# Mutating a Nanobody Against a Thermofilum Exosome Protein

The target, an exosome protein from Thermofilum: MELPGLKEPVRIELSCHVHATEDEQKVLRALWNVLPEHMRESGRVSVTSFKARGYYGNPILIITASVSGPEAKEVLEHLFEKLSSEDRKYLSATLNARLQGGKLYLRLNKQKAYAGVIGLSEGDDVIRVVVSFKRK

The starting nanobody, numbered sequentially along its chain: QVQLVESGGGLVQAGGSLRLSCAASGSISLILRMGWYRQAPGKQRELVAAINSLGSTNYADSVKGRFTISRDNAKNTVYLQMNSLKPGDTAVYYCNLRKVVSGGIADYWGQGTQVTVSS

None of these binders was made or assayed; all structures and binding effects are predictions.

Round 1. N52Y replaced the binder's CDR2 asparagine, which hydrogen-bonded to target Glu41, and I105T replaced a CDR3 isoleucine lying against target Val47. Relative to the starting design, the pair strengthened the predicted interaction, and the variant became the incumbent, the design on which further mutations were made. Tyr52 rested against Glu41 and Thr105 only grazed Val47. Binder Leu54 gained contact with target Trp32, while binder Ser102 lost its backbone hydrogen bond to target Thr48. Added packing by CDR2 may have outweighed the losses.

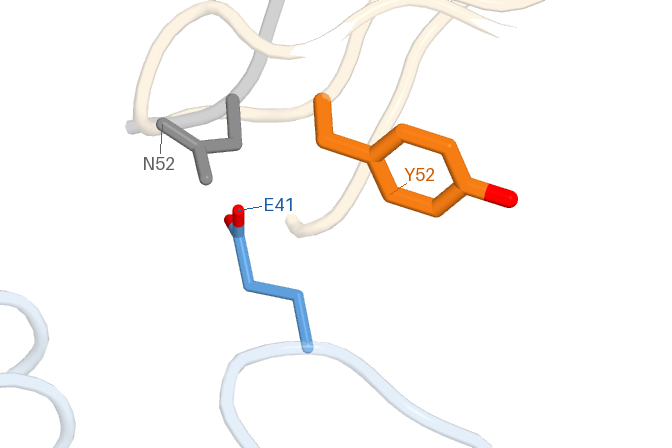
N52Y near target Glu41, with the old side chain gray, the new one orange and target residues blue. Here and below, any dashes link polar atoms that lie close in one sampled model; the discussion ignores those that don't recur across predictions.

Round 2. S53V and L54M altered neighboring CDR2 residues. Both had hydrogen-bonded to target Glu41, and Leu54 also touched target Arg29, Trp32 and Arg40. Per the model, the pair probably boosted affinity greatly, and it was carried forward. Both hydrogen bonds disappeared, but Val53 settled against target Leu28, Arg29 and Trp32, with Met54 against the latter two. Covering this helical patch with nonpolar side chains was probably worth more than the polar contacts.

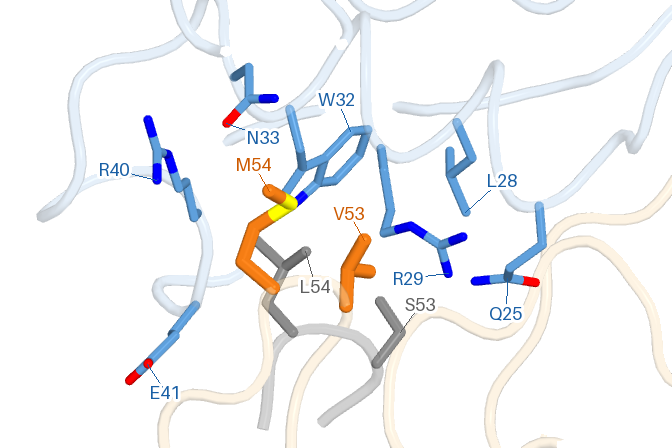
S53V and L54M near target Leu28, Arg29, Trp32 and Glu41.

Round 3. L30Y changed a CDR1 leucine that touched target Glu24 and Ile63 and bonded through its backbone to target Gln25. V101H changed a CDR3 valine whose backbone paired with that of target Ser49. The combination was predicted to be strongly affinity-reducing and was discarded. No reliable binding arrangement emerged, so the contacts offered no explanation.

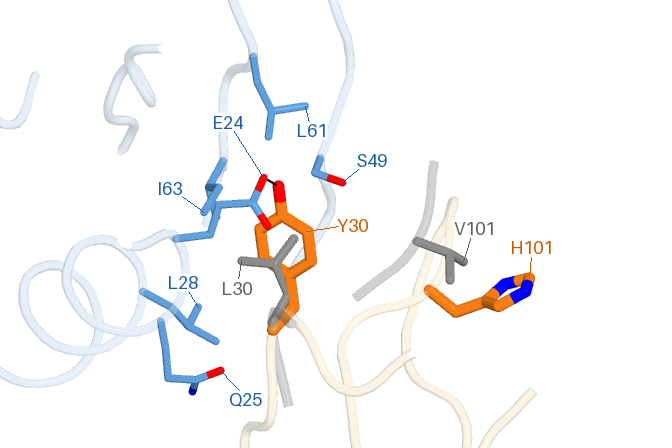
L30Y and V101H near target Glu24, Gln25, Ser49 and Ile63.

Round 4. M54F replaced the binder methionine lying against target Arg29 and Trp32, and G103L replaced a CDR3 glycine whose backbone bonded to target Thr48. Set against the incumbent, the variant's computed binding was far inferior. Phe54 touched Trp32 and Arg40 but left Arg29, and Leu103 merely brushed the target. Binder Gly104 also lost its bond to Thr48, and binder Ser56 its bond to target Glu41. The added bulk may have displaced both loops.

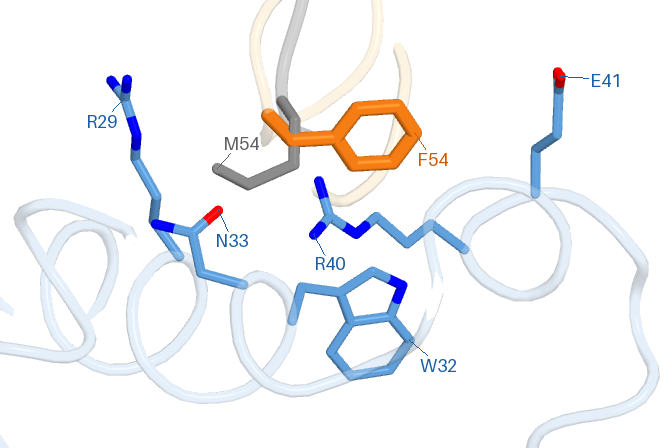
M54F near target Arg29, Trp32 and Arg40.

Round 5. M54K changed the same methionine, beside target Arg29 and Trp32, while V101Q changed the binder valine paired with target Ser49. The variant was predicted to perform much worse than the incumbent. Lys54 hydrogen-bonded to target Asn33 but sat close to the likewise positive target Arg40, and binder Val53 lost Arg29. Gln101 made a backbone bond to target Thr48 instead of Ser49. Charge repulsion, lost packing and altered backbone pairing could each have contributed.

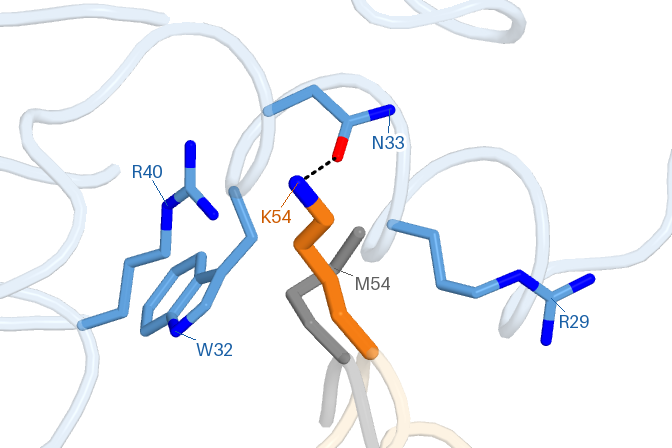
M54K near target Trp32, Asn33 and Arg40.

Round 6. L30G removed the binder side chain touching target Glu24 and Ile63, and I31V shortened its neighbor, whose backbone bonded to target Gln25. Relative to the incumbent, these mutations made the predicted interaction far weaker. The binder could not be placed with confidence. Glycine sacrifices packing and loosens a loop, making it the likelier cause.

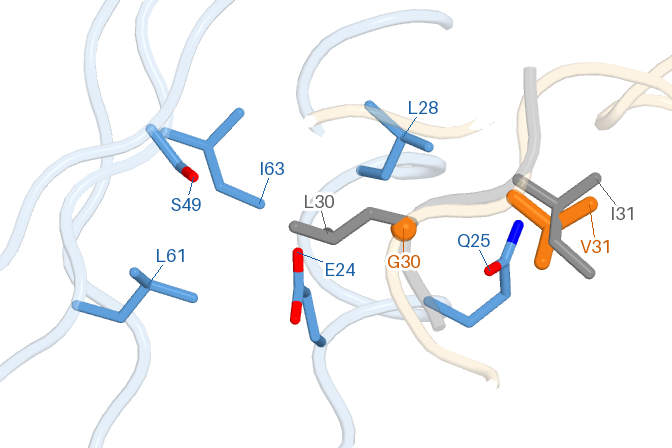
L30G and I31V near target Glu24, Gln25 and Ile63.

Round 7. L30F replaced the binder leucine beside target Glu24 and Ile63, and V100I enlarged a CDR3 valine lying along target Val47, Thr48 and Ser49. The model suggested a steep fall in affinity. Phe30 kept the old contacts and added target Val18, Leu28 and Leu61, while Ile100 lost Ser49. Touching more residues evidently need not mean fitting better, although the contacts did not identify the fault.

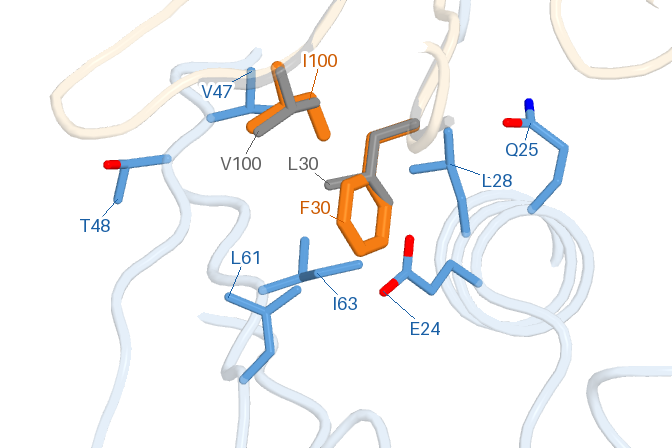
L30F and V100I near target Glu24, Leu28, Val47 and Ile63.

Round 8. S29I replaced a CDR1 serine hydrogen-bonded to target Glu24, and S102A replaced a CDR3 serine that only skimmed target Thr48 and Ser49. Together they were computed to be affinity-reducing, and were not kept. Ala102 remained peripheral, and Ile29 still touched Glu24 without the hydrogen bond. Depriving that carboxylate of a hydroxyl partner was the probable cost.

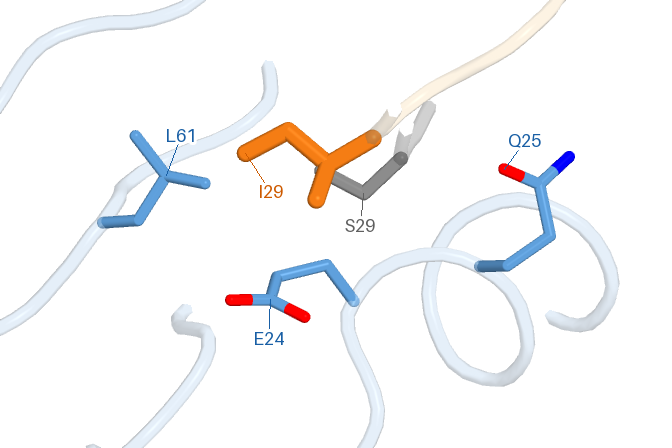
S29I near target Glu24 and Gln25.

Round 9. L30Y, at the leucine touching target Glu24 and Ile63, was combined with G104Y, at a binder glycine whose backbone bonded to target Thr48. Compared with the incumbent's, predicted binding was greatly inferior. As in the earlier round with Tyr30, no dependable complex was found. This cast suspicion on that residue without clearing Tyr104.

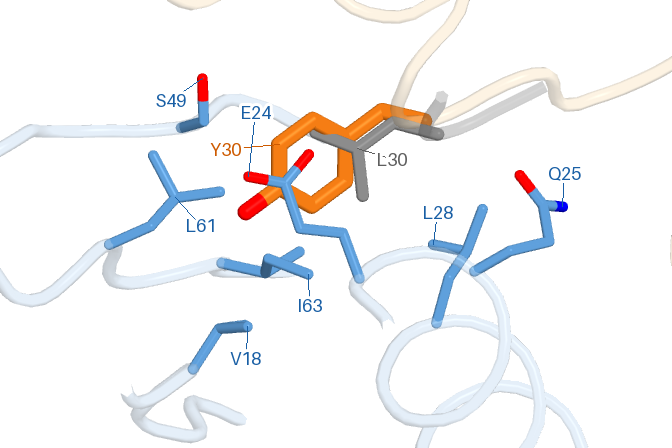
L30Y, overlaid on the earlier design's pose, near target Glu24, Leu28 and Ile63.

Round 10. Y52F removed the hydroxyl from the binder ring lying against target Glu41, and T105R replaced the threonine grazing target Val47. The variant was predicted to perform on par with the incumbent, which was retained. Phe52 still touched Glu41, suggesting that the hydroxyl was dispensable. Arg105 lay against Val47 and hydrogen-bonded to the backbone of target Ser42 and Val45. Binder Ser102 regained its bond to target Thr48, but binder Gly103 and Gly104 lost theirs, and binder Val53 left target Arg29. Gains and losses may have canceled.

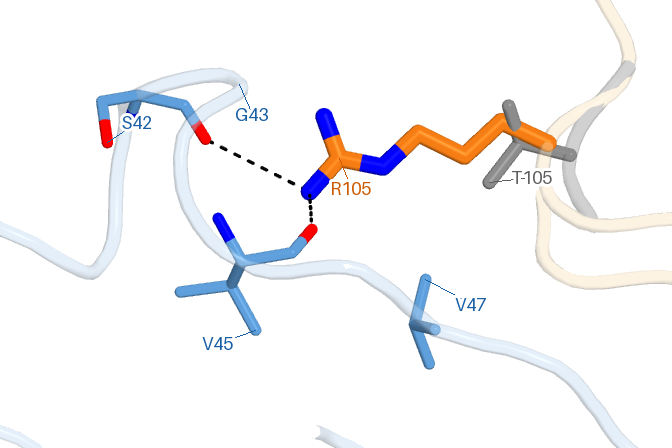
T105R near target Ser42, Val45 and Val47.

Round 11. L30T and L32F changed CDR1 leucines, the first touching target Glu24 and Ile63, the second target Leu28, Trp32 and Val47. They made the modeled interaction much weaker than the incumbent's. The binder's position was left uncertain, so any cause is conjecture: threonine may have underfilled one site, or phenylalanine crowded the other.

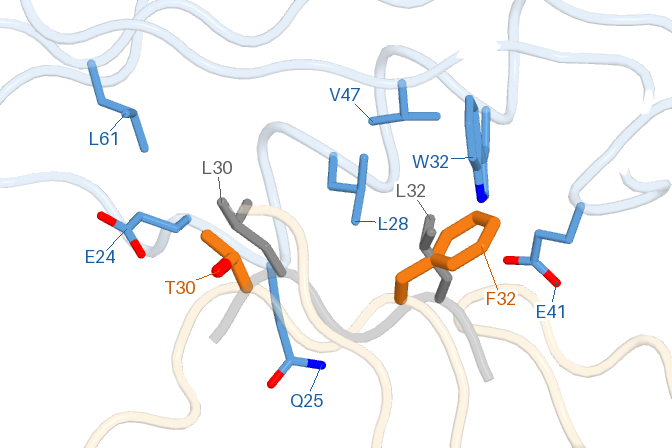
L30T and L32F near target Glu24, Leu28, Trp32 and Val47.

Round 12. V100I, at the binder valine along target Val47, Thr48 and Ser49, was paired with G104R, at a glycine bonded to Thr48. According to the model, affinity probably dropped sharply. Ile100 kept its contacts and added target Leu28, whereas Arg104 lost the backbone bond and scarcely reached Thr48. The turn may depend on glycine's conformational freedom, though Ile100 could share the blame.

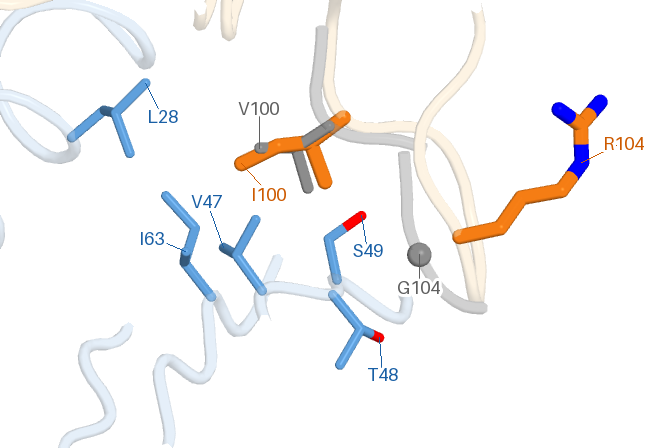
V100I and G104R near target Leu28, Val47, Thr48 and Ser49.

Round 13. L30F, beside target Glu24 and Ile63, was combined with G103A, at the other binder glycine bonded to target Thr48. The change was predicted to be heavily affinity-reducing. Phe30 again reached target Val18 and Leu61, but Ala103 made no lasting contact, and Gly104 also lost Thr48. Even a methyl group may have disturbed the turn, although Phe30 had already appeared in a poor variant.

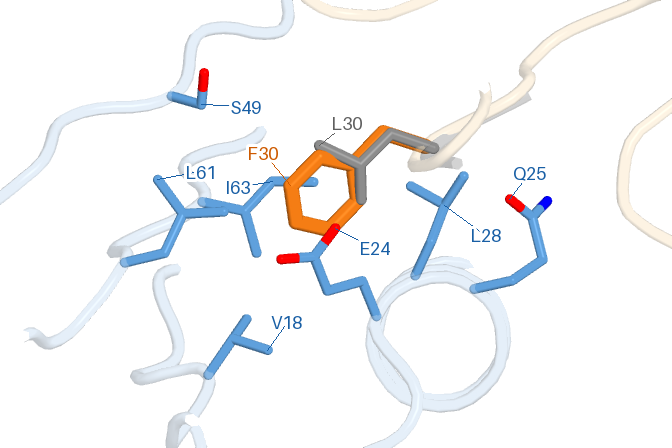
L30F near target Val18, Glu24, Leu61 and Ile63.

Round 14. V53A trimmed the binder valine against target Leu28, Arg29 and Trp32, while V100Y enlarged the one along target Val47, Thr48 and Ser49. Measured against the incumbent only in the model, binding was far inferior. No trustworthy arrangement was obtained. Lost packing at 53 and crowding at 100 were both plausible.

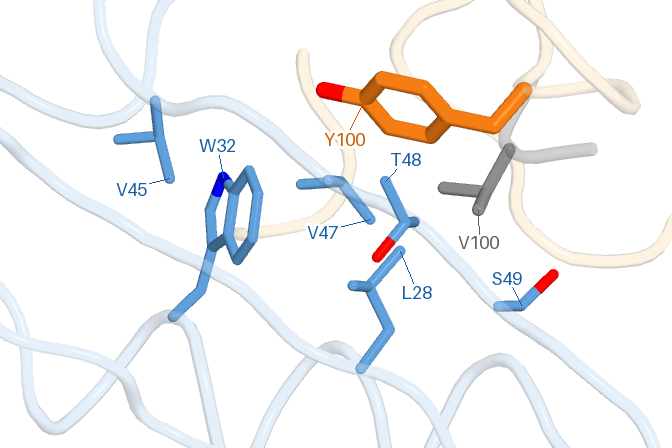
V100Y near target Val47, Thr48 and Ser49.

Round 15. Y52S replaced the binder ring beside target Glu41, and V53S restored the original serine beside target Leu28, Arg29 and Trp32. The variant was expected to perform far worse than the incumbent. Ser52 still touched Glu41, but Ser53 lost Leu28 and only skimmed the helix. This supported the inference that position 53 benefits from nonpolar bulk, though the missing ring may also have mattered.

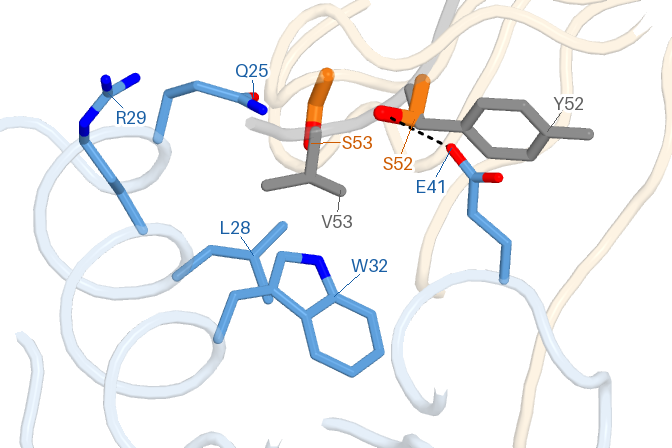
Y52S and V53S near target Leu28, Arg29, Trp32 and Glu41.

Round 16. L32F changed the binder leucine touching target Leu28, Trp32 and Val47, and S102L changed the serine at the fringe of target Thr48 and Ser49. The predicted interaction became much weaker than the incumbent's. As before with Phe32, the binder found no convincing placement, which implicated the ring without isolating it.

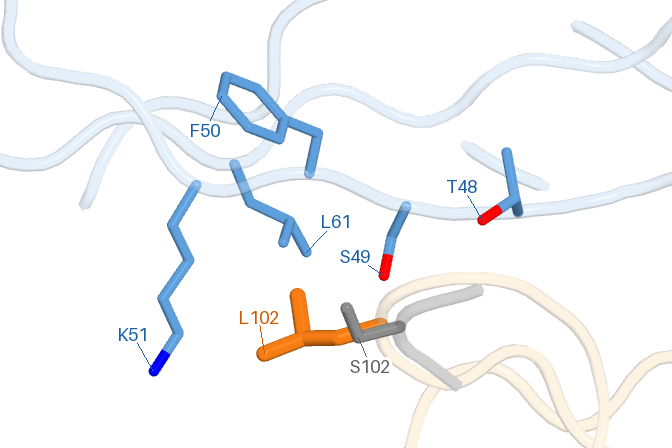
S102L near target Thr48 and Ser49.

Round 17. I31V shortened the CDR1 residue whose backbone bonded to target Gln25, and V53L lengthened the CDR2 side chain against target Leu28, Arg29 and Trp32. Per the model, the pair probably raised affinity, and this variant became the incumbent. Both positions kept their contacts, and binder Val100 gained Leu28. Leucine may have filled the helical patch more fully, though neither mutation was tried alone. The tolerance of Val31 also pointed to Gly30 as the problem in round 6.

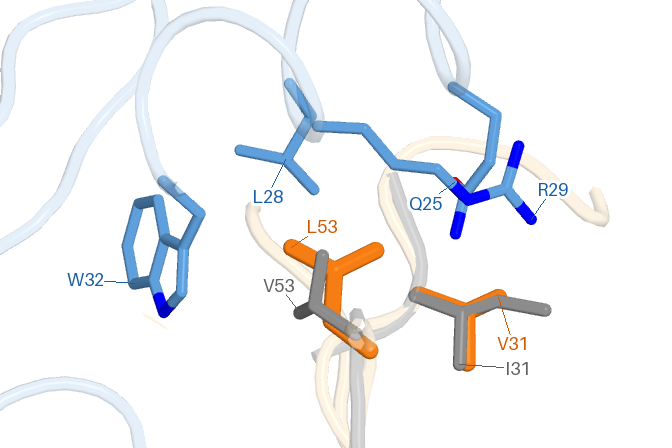
I31V and V53L near target Gln25, Leu28, Arg29 and Trp32.

Round 18. L32P replaced the binder leucine against target Leu28 and Trp32, and S56N replaced the CDR2 serine hydrogen-bonded to target Glu41. The pair was predicted to reduce affinity severely and was discarded. The modeled complex was too uncertain to interpret, though proline could have both distorted CDR1 and reduced its packing.

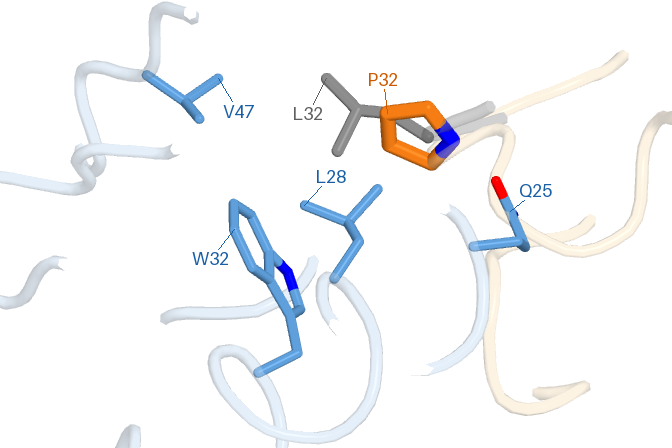
L32P, overlaid on the earlier design's pose, near target Leu28 and Trp32.

The best design came from round 17 and carried I31V, N52Y, S53L, L54M and I105T. Its interface was modeled with confidence, and its predicted binding far exceeded that of the start.

Its sequence: QVQLVESGGGLVQAGGSLRLSCAASGSISLVLRMGWYRQAPGKQRELVAAIYLMGSTNYADSVKGRFTISRDNAKNTVYLQMNSLKPGDTAVYYCNLRKVVSGGTADYWGQGTQVTVSS

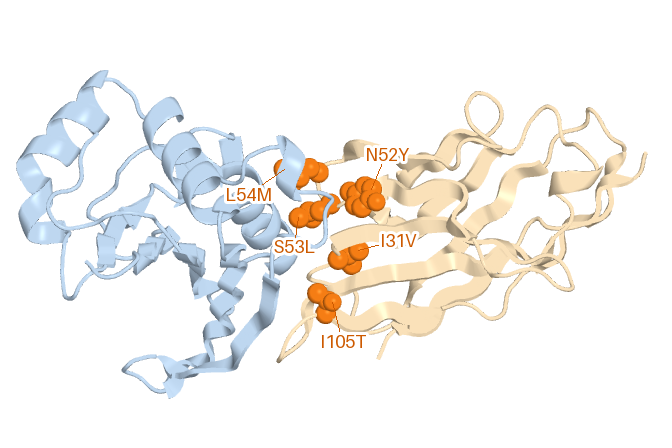
The final complex, with the target pale blue, the binder pale orange and side chains that differ from the start as orange spheres.

Because mutations came in pairs, preferences at single positions remain inferences. The predictions favored covering the target's helical patch of Leu28, Arg29 and Trp32 with aliphatic side chains: leucine at binder 32 and 53 and methionine at 54. Beside target Glu41, they favored an aromatic ring at 52, with Ser56 supplying a hydrogen bond. In CDR1, they favored Ser29 as a partner for target Glu24 and Leu30 against target Leu28 and Ile63, with the backbone at 30 and 31 bonded to target Gln25. Along the target strand from Val47 to Ser49, they favored Val100 for packing, and Val101, Gly103 and Gly104 for backbone hydrogen bonds.

The predictions disfavored variants with any tested replacement for binder Leu30, Leu32 or Val100, a small residue at 53, a ring at 54 or a positive charge there near target Arg40, or a side chain at either glycine.